# A nanobody against glycine cleavage system H protein

The starting design was a nanobody modelled against glycine cleavage system H protein, which it met with its CDR2 and CDR3 loops and part of its framework.

Target sequence: MTTMYTPDHEWINIEDHEAATVGITLHAQDALGDVVFVDLPEVGRSFKKGEVAGVVESVKAAADIYMPVSGEVVEVNEALRADPSLANSDPLGNGWFFKVHVADMAEFEQLMDGPAYDVLVKNG

Starting nanobody: QWQLVESGGGLVQAGGSLRLSCTASGFTISDKLMAWYRQTAGNEREWVAFITPDGETGYAKSVKGRFTISRDNAKNTVYLQMNSLKPEDTAVYYCATENDRRWPIHLNLYWGQGTPVTVSS

A model of the two together, with the target as the first chain:
């Protein structure tokens, strides 16, 4: 299992030969505050890296969720849609947003690894 | 008004080296995260490296060990030393800095004009 990060505080991980899972980081949910609504993508839709795939809305703000890598959405977290507070209470686990079949693994490998992301958030 | 001007791009053979420079005007870089991105035709810009005000660095996997980002705050300039260049490093390279963070979470970047790099095989 390998987890990579974007500068916009999305995480994406892949376990061997499985669809990649996408969510928001601990930093993102802390900055957002209490999440009250999520707008998840349609299953079966394809996105390019950097395209808006969803929206997370908190009591303080709304933020776009950018697609970390090009791919097709194969699953969305219906439990998160029903209970958006999962994004706060368990952002790295049960608060995942959607799963994608990655079209280009080179895009995944170009993302930030954990040490690079830790440096980014420590200075932000 | 803020300005970032990249220079040092050009044509180089695979295995060669280039040093890119990015000089800022209208603001000082001393308290800012500085970064390099690159863009190939038909694709979005992709992250290459960053350097924090404290001098900590991060690199994309594809360039780690080959590229080195550095800053010279006295010259208001950030550099990208690119060694062991490969044809896949061919791109337009952009210098970027954080402008203001877009509340609540998105990094709002201010961009230079870009400097093209071509690596021939």
């Amino acid at each position: 299992m390998t987890t990579m990060y974007t500068p916009d505080h999305e995480w994406i991980n892949i376990e061997d030969h499985e669809a990649a899972t996408v969510g928001i980081t601990l930093h993102a949910q802390d900055a957002l505050g209490d999440v009250v609504f999520v707008d998840l993508p349609e299953v079966g839709r394809s996105f390019k890296k950097g395209e808006v795939a969803g929206v997370v809305e908190s009591v303080k703000a709304a933020a776009d969720i950018y697609m970390p890598v090009s791919g097709e959405v194969v699953e969305v977290n219906e439990a998160l849609r029903a209970d958006p507070s999962l994004a706060n209470s368990d952002p790295l686990g049960n608060g995942w947003f959607f799963k994608v079949h990655v079209a280009d693994m080179a895009e995944f490998e170009q993302l930030m690894d954990g040490p690079a992301y830790d440096v980014l958030v420590k200075n932000g | 008004q803020w300005q970032l001007v990249e220079s040092g791009g050009g044509l180089v053979q695979a295995g060669g080296s280039l040093r890119l420079s990015c000089t800022a005007s209208g603001f000082t870089i001393s308290d800012k995260l500085m970064a390099w991105y690159r863009q190939t035709a038909g694709n979005e810009r992709e992250w290459v490296a960053f350097i924090t005000p404290d001098g900590e660095t991060g690199y994309a996997k594809s360039v780690k060990g080959r590229f080195t980002i550095s800053r010279d705050n006295a010259k208001n300039t950030v550099y990208l030393q690119m060694n062991s260049l490969k044809p896949e490093d061919t791109a337009v390279y952009y210098c970027a800095t954080e402008n203001d963070r877009r509340w609540p979470i998105h990094l709002n970047l201010y961009w230079g004009q870009g400097t093209p790099v071509t690596v021939s095989s």

Numbering is sequential along each chain and follows no antibody scheme. In CDR2, Phe50 lay against target Met112 and against Ala116, Val119 and Leu120 of the target's C-terminal helix, while Thr52 and Glu56 reached target Asn123 and Val119, respectively. Framework residues, including Trp47 and Ser62, met the target around Gln110. In CDR3, Ile105 rested on target Ala28, Ala31, Leu32 and Ala63, and His106 hydrogen-bonded to target Asp8 and the backbone of Asp64.

Nothing was measured in a lab: every structure and every outcome came from a predictive model.

## 1. Phe50Val/Pro104Ala/Leu107Val

The Phe50Val/Pro104Ala/Leu107Val mutant was predicted to bind far worse than the starting design. Phe50 had covered the target's C-terminal helix, Pro104 had touched target Ala61 and Ala63, and the Leu107 backbone had hydrogen-bonded to target Asp8. Shrinking all three side chains may have removed too much nonpolar surface, but the model could not place the mutant reliably, so its contacts were unknown.

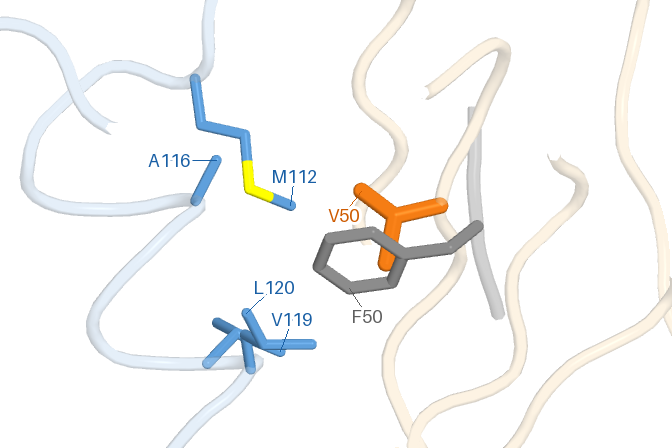
Phe50Val beside target Met112, Ala116, Val119 and Leu120, with the old side chain gray, the new one orange and target residues blue. Dashes in these pictures mark polar contacts in a single prediction; a bond that most other predictions lack is treated as absent in the text.

## 2. Asp54Ser

Asp54Ser was expected to reduce affinity greatly relative to the starting design. In CDR2, Asp54 had only grazed target Asn123, and the serine mutant gave no trustworthy complex. So faint a contact did not explain so large a loss.

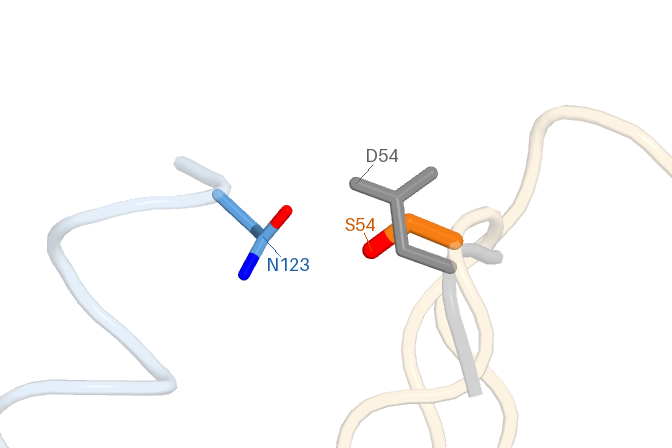
Asp54Ser near target Asn123.

## 3. Phe50Ile/Gly58Ala/Trp103Arg

Phe50Ile/Gly58Ala/Trp103Arg was predicted to bind far better than the starting design and became the best design so far. Ile50 kept target Val119 and Leu120 while giving up Met112 and Ala116. Where Gly58 had scarcely reached target Ala116, alanine settled against both Ala116 and Val119. In CDR3, Trp103 had leaned on target Lys60, whereas arginine found no lasting partner.

Elsewhere, binder Leu33 gained target Leu120 and binder Glu56 gained target Lys122, while framework Glu46 and Ala60 left target Gln110. Isoleucine and alanine may together have fitted the helix's nonpolar face more closely, although no single mutation could be credited.

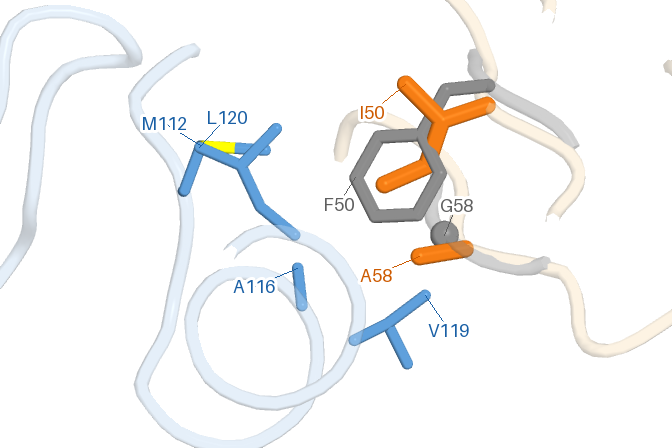
Phe50Ile and Gly58Ala with target Met112, Ala116, Val119 and Leu120.

## 4. Ile50Val

On this new background, Ile50Val was computed to be strongly unfavorable. Ile50 had sat against target Val119 and Leu120, and with valine the model found no dependable binding position. Valine is also branched and nonpolar but has one carbon fewer, which suggested that this position needed enough reach to meet the helix.

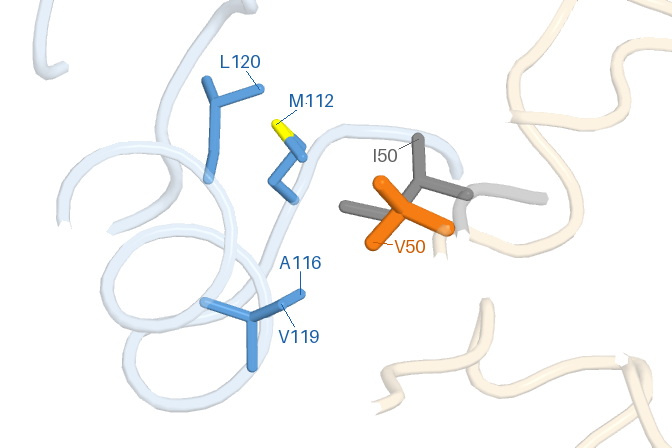
Ile50Val with target Met112, Ala116, Val119 and Leu120.

## 5. Thr52Ile

Thr52Ile was expected to enhance affinity, and it joined Phe50Ile/Gly58Ala/Trp103Arg in the best design so far. At this CDR2 position, threonine had only brushed target Val119, Lys122 and Asn123, whereas isoleucine pressed against each. Replacing a hydroxyl with a larger hydrocarbon group probably suited the valine and the nonpolar stem of the lysine.

Binder Glu98 and the Ile105 backbone also gained hydrogen bonds to target Asn123 and His9, respectively. Binder Leu33 left target Leu120, and binder Arg101 lost a hydrogen bond to the target's Asn123 backbone.

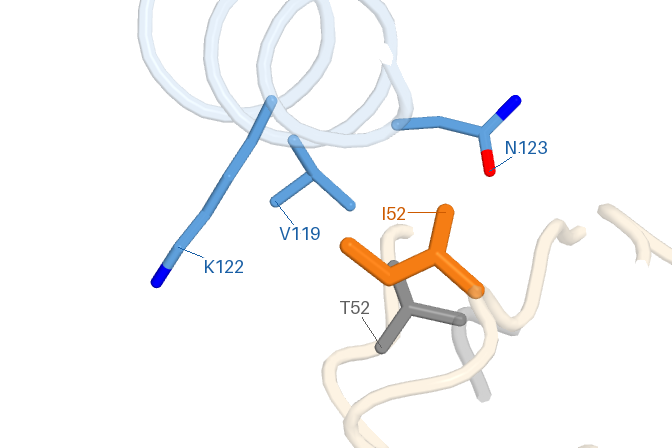
Thr52Ile beside target Val119, Lys122 and Asn123.

## 6. Leu33His/Ile50Trp/His106Tyr

By the model, Leu33His/Ile50Trp/His106Tyr was far less likely to bind than the best design so far. Leu33, in CDR1, had touched target Asn123, and Ile50 had met the same helix. His106 had hydrogen-bonded to target Asp8 and the Asp64 backbone while lying against Ala63 and Tyr66. Larger rings may have crowded these sites, but no reliable structure emerged to show it.

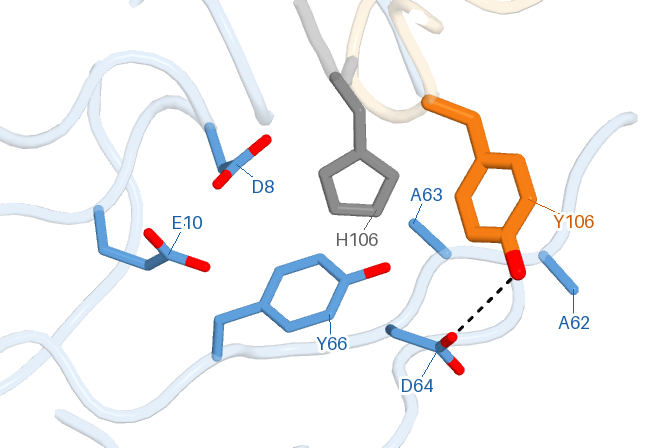
His106Tyr among target Asp8, Glu10, Ala62, Ala63, Asp64 and Tyr66.

## 7. Ile50Val/Asp54Tyr/His106Lys

Ile50Val/Asp54Tyr/His106Lys was predicted to diminish binding sharply. In the best design so far, Asp54 formed a salt bridge with target Lys122, which tyrosine could not supply, and lysine lacked the ring that His106 had set between target Asp8 and Tyr66. The mutant's placement was uncertain, and Ile50Val, already costly alone, may have been enough to cause the loss.

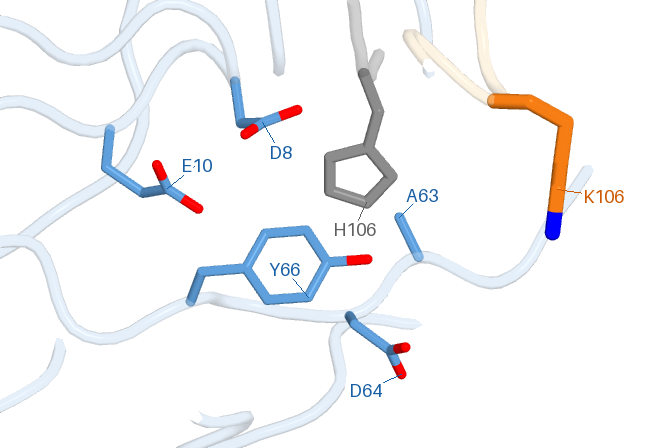
His106Lys, with the mutant laid onto the earlier design's pose, near target Asp8, Glu10, Ala63, Asp64 and Tyr66.

## 8. Arg101Gly/Arg103Lys/His106Asn

Arg101Gly/Arg103Lys/His106Asn was predicted to bind about as well as the best design so far and was not carried forward. Neither CDR3 arginine had held a steady contact; Gly101 made none, and Lys103 only skimmed target Asp64 and Tyr66. Asn106 lost target Asp8 and Ala63 but retained Tyr66 and the hydrogen bond to the Asp64 backbone. Its amide plausibly stood in for a ring nitrogen of histidine.

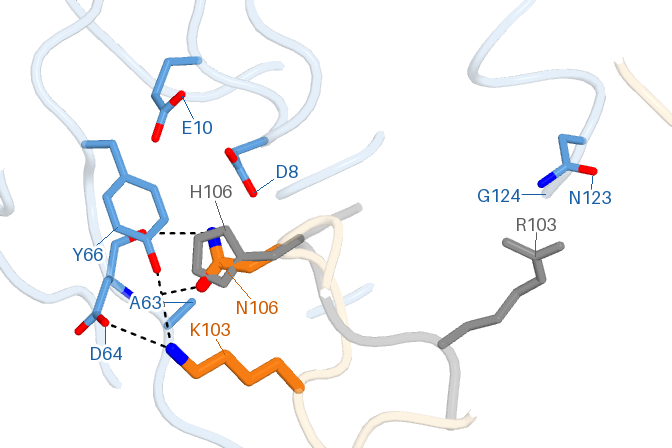
His106Asn and Arg103Lys with target Asp8, Glu10, Ala63, Asp64, Tyr66, Asn123 and Gly124.

## 9. Ile50Tyr/Ile105Phe/His106Gly

A large drop in affinity was expected for Ile50Tyr/Ile105Phe/His106Gly. Ile50 had fitted against target Val119 and Leu120, and Ile105 against target Ala28, Leu32 and Ala63. Both became bulky aromatics, while glycine removed the side chain that had bonded to target Asp8 and Asp64. No convincing complex was predicted, and possible crowding could not be separated from the loss of hydrogen bonds.

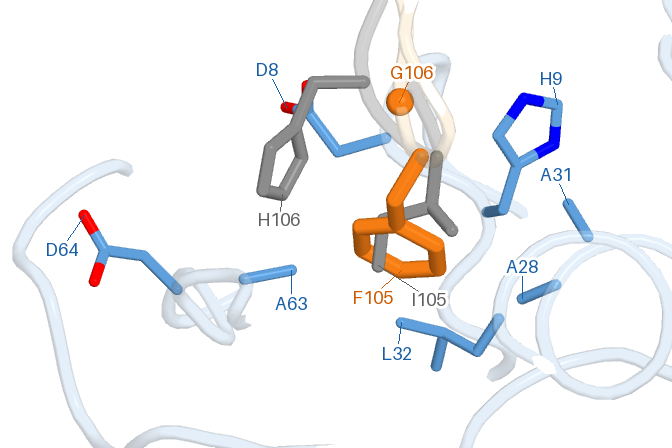
Ile105Phe and His106Gly with target Asp8, His9, Ala28, Ala31, Leu32, Ala63 and Asp64.

## 10. Ile50Phe/Arg103Leu/His106Asn

Ile50Phe/Arg103Leu/His106Asn was computed to be roughly neutral, leaving the best design so far in place. Phe50 contacted target Met112 instead of Val119 and kept Leu120, while Leu103 had no steady partner. Asn106 preserved the hydrogen bonds to target Asp8 and the Asp64 backbone, although binder Trp47 lost its bond to the target's Gln110 backbone. Phenylalanine thus appeared acceptable here, a caution against crediting the gain in mutant 3 to Ile50 alone.

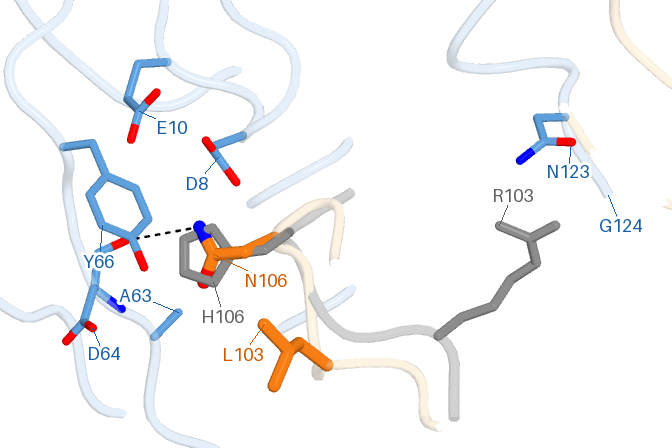
His106Asn and Arg103Leu with target Asp8, Glu10, Ala63, Asp64, Tyr66, Asn123 and Gly124.

## 11. Glu56Tyr

The Glu56Tyr mutant was predicted to bind worse. Glu56, in CDR2, had lain along target Lys122 and formed a salt bridge with it. Tyrosine still touched that lysine and added target Val119, and binder Arg103 gained a hydrogen bond to target Tyr66. These additions apparently did not make up for the lost charge pair.

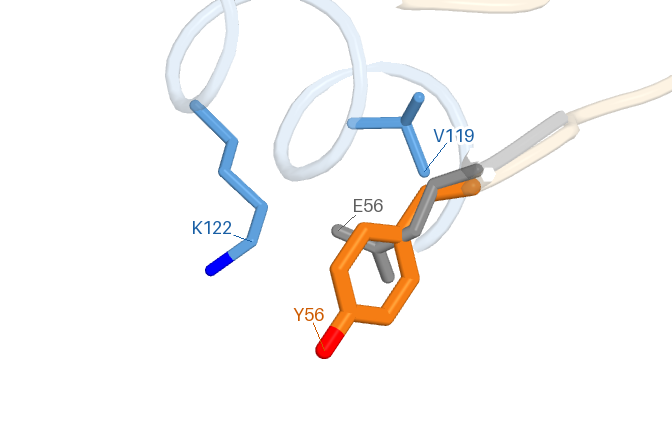
Glu56Tyr beside target Val119 and Lys122.

## 12. Leu33Tyr

Leu33Tyr was computed to be highly unfavorable. Leucine had touched target Asn123, whereas tyrosine met target Leu120, and the nanobody shifted on the target. Binder Tyr37, Glu44 and Leu107 picked up target Pro7, Lys49 and His9, respectively. However, binder Glu46 and Ser62 lost contacts with target Gln110, and Glu56 no longer lay against target Lys122. The larger ring may have levered the binder out of its earlier fit.

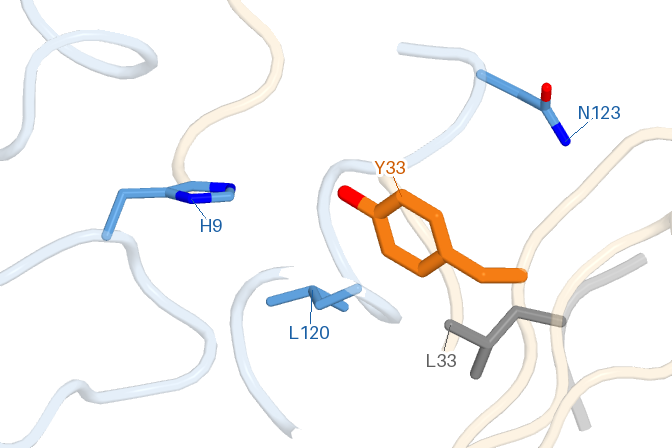
Leu33Tyr with target His9, Leu120 and Asn123.

## 13. Leu33Ser/Ile105Arg/His106Trp

With Leu33Ser/Ile105Arg/His106Trp, the nanobody was much less likely to bind, by the model. Arginine brought a charge to where Ile105 had met nonpolar target Ala28, Leu32 and Ala63. Tryptophan enlarged the residue beside target Asp8, and serine shortened the one beside target Asn123. Any of these could have contributed, and the new contacts could not be modelled with confidence.

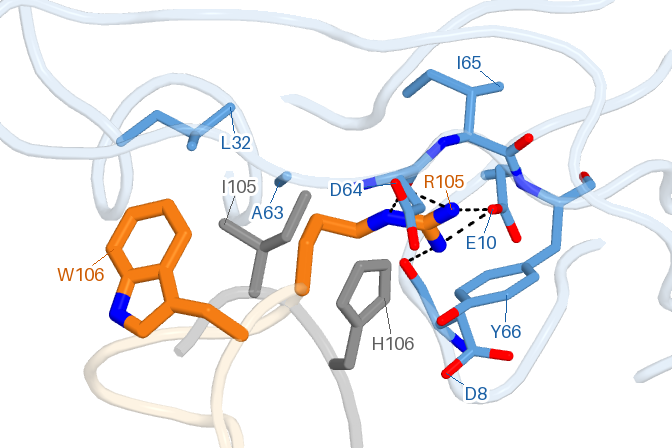
Ile105Arg and His106Trp with target Asp8, Glu10, Leu32, Ala63, Asp64, Ile65 and Tyr66.

## 14. Thr57Gly

Thr57Gly was expected to leave affinity about unchanged and was not kept. Threonine and glycine alike made only glancing contact with target Val119, although neighboring binder Glu56 stopped lying against target Lys122. The side chain at this CDR2 position seemed to contribute little.

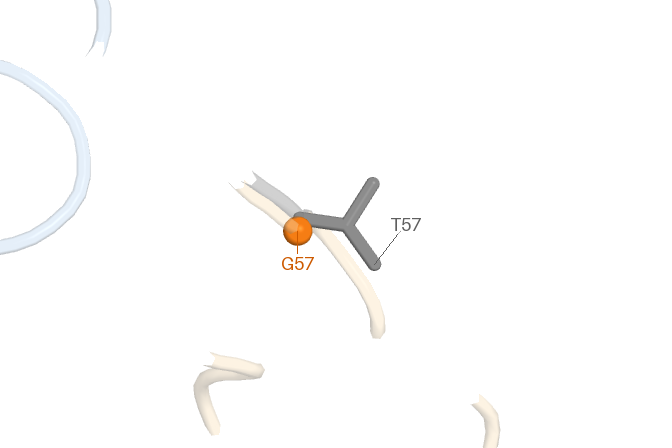
Thr57Gly, with no target residue close enough to be drawn.

## 15. Leu33Ile/Ile50Val/Glu56Arg

Far worse binding was predicted for Leu33Ile/Ile50Val/Glu56Arg. Glu56 had paired with target Lys122, which a positive arginine would tend to repel, and isoleucine changed the branching of the residue beside target Asn123. The mutant also carried the damaging Ile50Val and yielded no reliable arrangement, so the cost of reversing the charge remained unresolved.

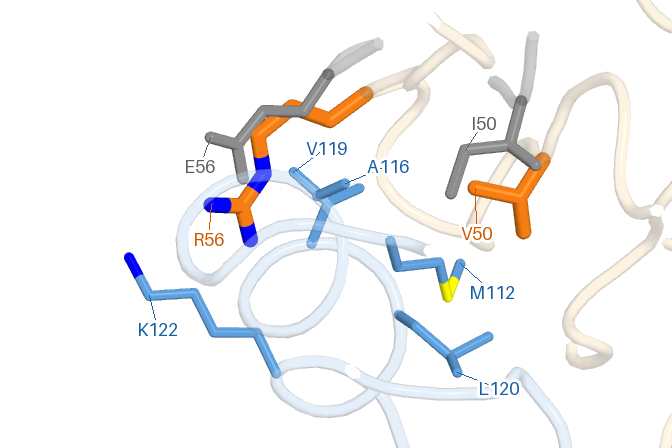
Glu56Arg and Ile50Val with target Met112, Ala116, Val119, Leu120 and Lys122.

## 16. Ile105Thr

Ile105Thr was predicted to diminish binding. Threonine kept target Leu32 and Ala63 but lost Ala28 and the backbone hydrogen bond to target His9. Binder Pro104 gained target Ala31 and Leu32, while His106 lost its hydrogen bonds to target Asp8 and the Asp64 backbone. The larger, nonpolar isoleucine probably both covered this patch and held its neighbor in position.

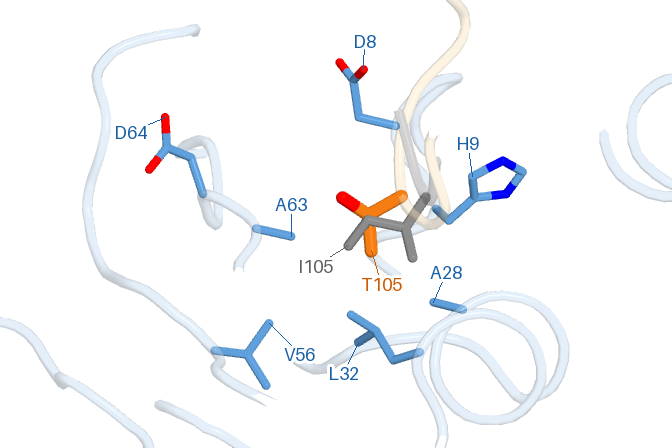
Ile105Thr among target Asp8, His9, Ala28, Leu32, Val56, Ala63 and Asp64.

## 17. Arg103Gly

Arg103Gly was computed to make little difference and was not adopted. Neither residue held a persistent target contact, though framework Glu46 lost touch with target Gln110. Together with the lysine and leucine mutants, this suggested that position 103 accepted varied chemistry.

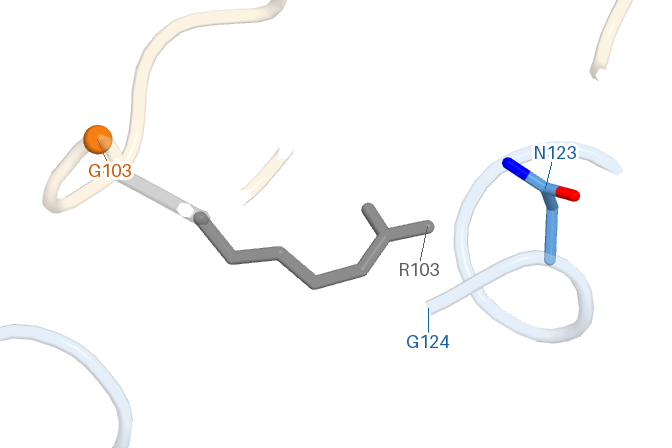
Arg103Gly near target Asn123 and Gly124.

## 18. Ala58Leu

Ala58Leu was expected to reduce affinity severely. The methyl group of Ala58 had nestled against target Ala116 and Val119, and the leucine mutant could not be seated with any certainty. The space between CDR2 and the helix was probably too tight for a larger side chain.

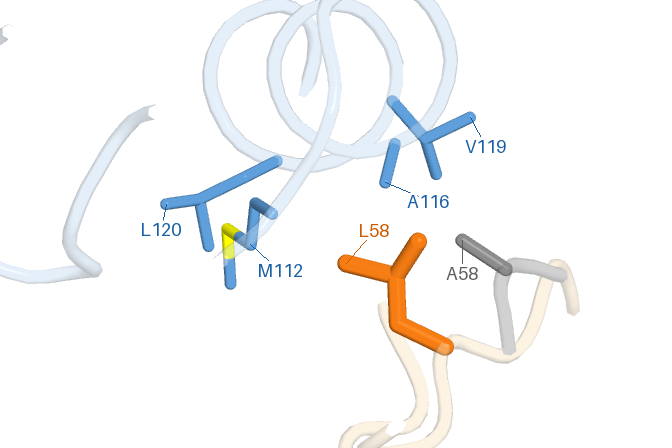
Ala58Leu with target Met112, Ala116, Val119 and Leu120.

## What the predictions favored

The best design overall was mutant 5, which carried Phe50Ile/Thr52Ile/Gly58Ala/Trp103Arg. It was predicted to bind far better than the starting design, and its interface was modelled with confidence.

Final nanobody: QWQLVESGGGLVQAGGSLRLSCTASGFTISDKLMAWYRQTAGNEREWVAIIIPDGETAYAKSVKGRFTISRDNAKNTVYLQMNSLKPEDTAVYYCATENDRRRPIHLNLYWGQGTPVTVSS

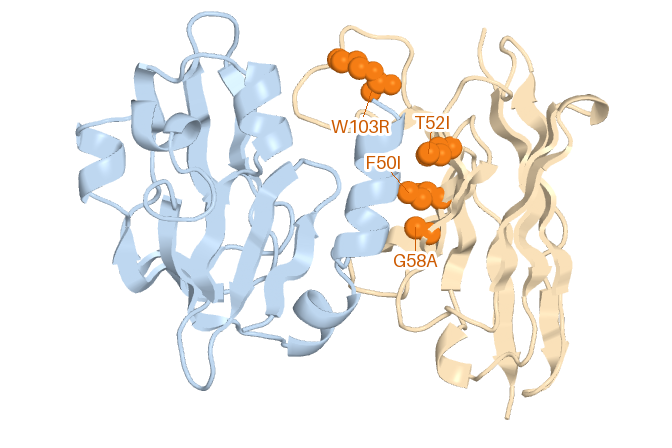
The whole final complex, with the target pale blue, the binder pale orange and the side chains that differ from the start as orange spheres.

Along the target's C-terminal helix, the predictions favored nonpolar CDR2 side chains sized to fit Ala116, Val119 and Leu120: isoleucine at binder position 52, alanine at 58, and isoleucine at 50, where phenylalanine was also tolerated in one combination. Beside this patch, they favored acidic residues at 54 and 56, facing target Lys122. Framework Glu46, Trp47 and Ser62 extended the interface around target Gln110 but were never mutated.

In CDR3, the predictions favored isoleucine at 105, against target Ala28, Leu32 and Ala63, and a compact hydrogen-bond donor at 106, histidine or apparently asparagine, reaching the target's Asp64 backbone. Binder positions 57 and 103, and probably 101, were permissive.

The predictions argued against valine at binder position 50, leucine at 58, tyrosine at 33, threonine at 105 and removal of the acid at 54 or 56. Large aromatics at 105 or 106, and tyrosine or tryptophan at 50, were suspect too, though they were tested only alongside other mutations.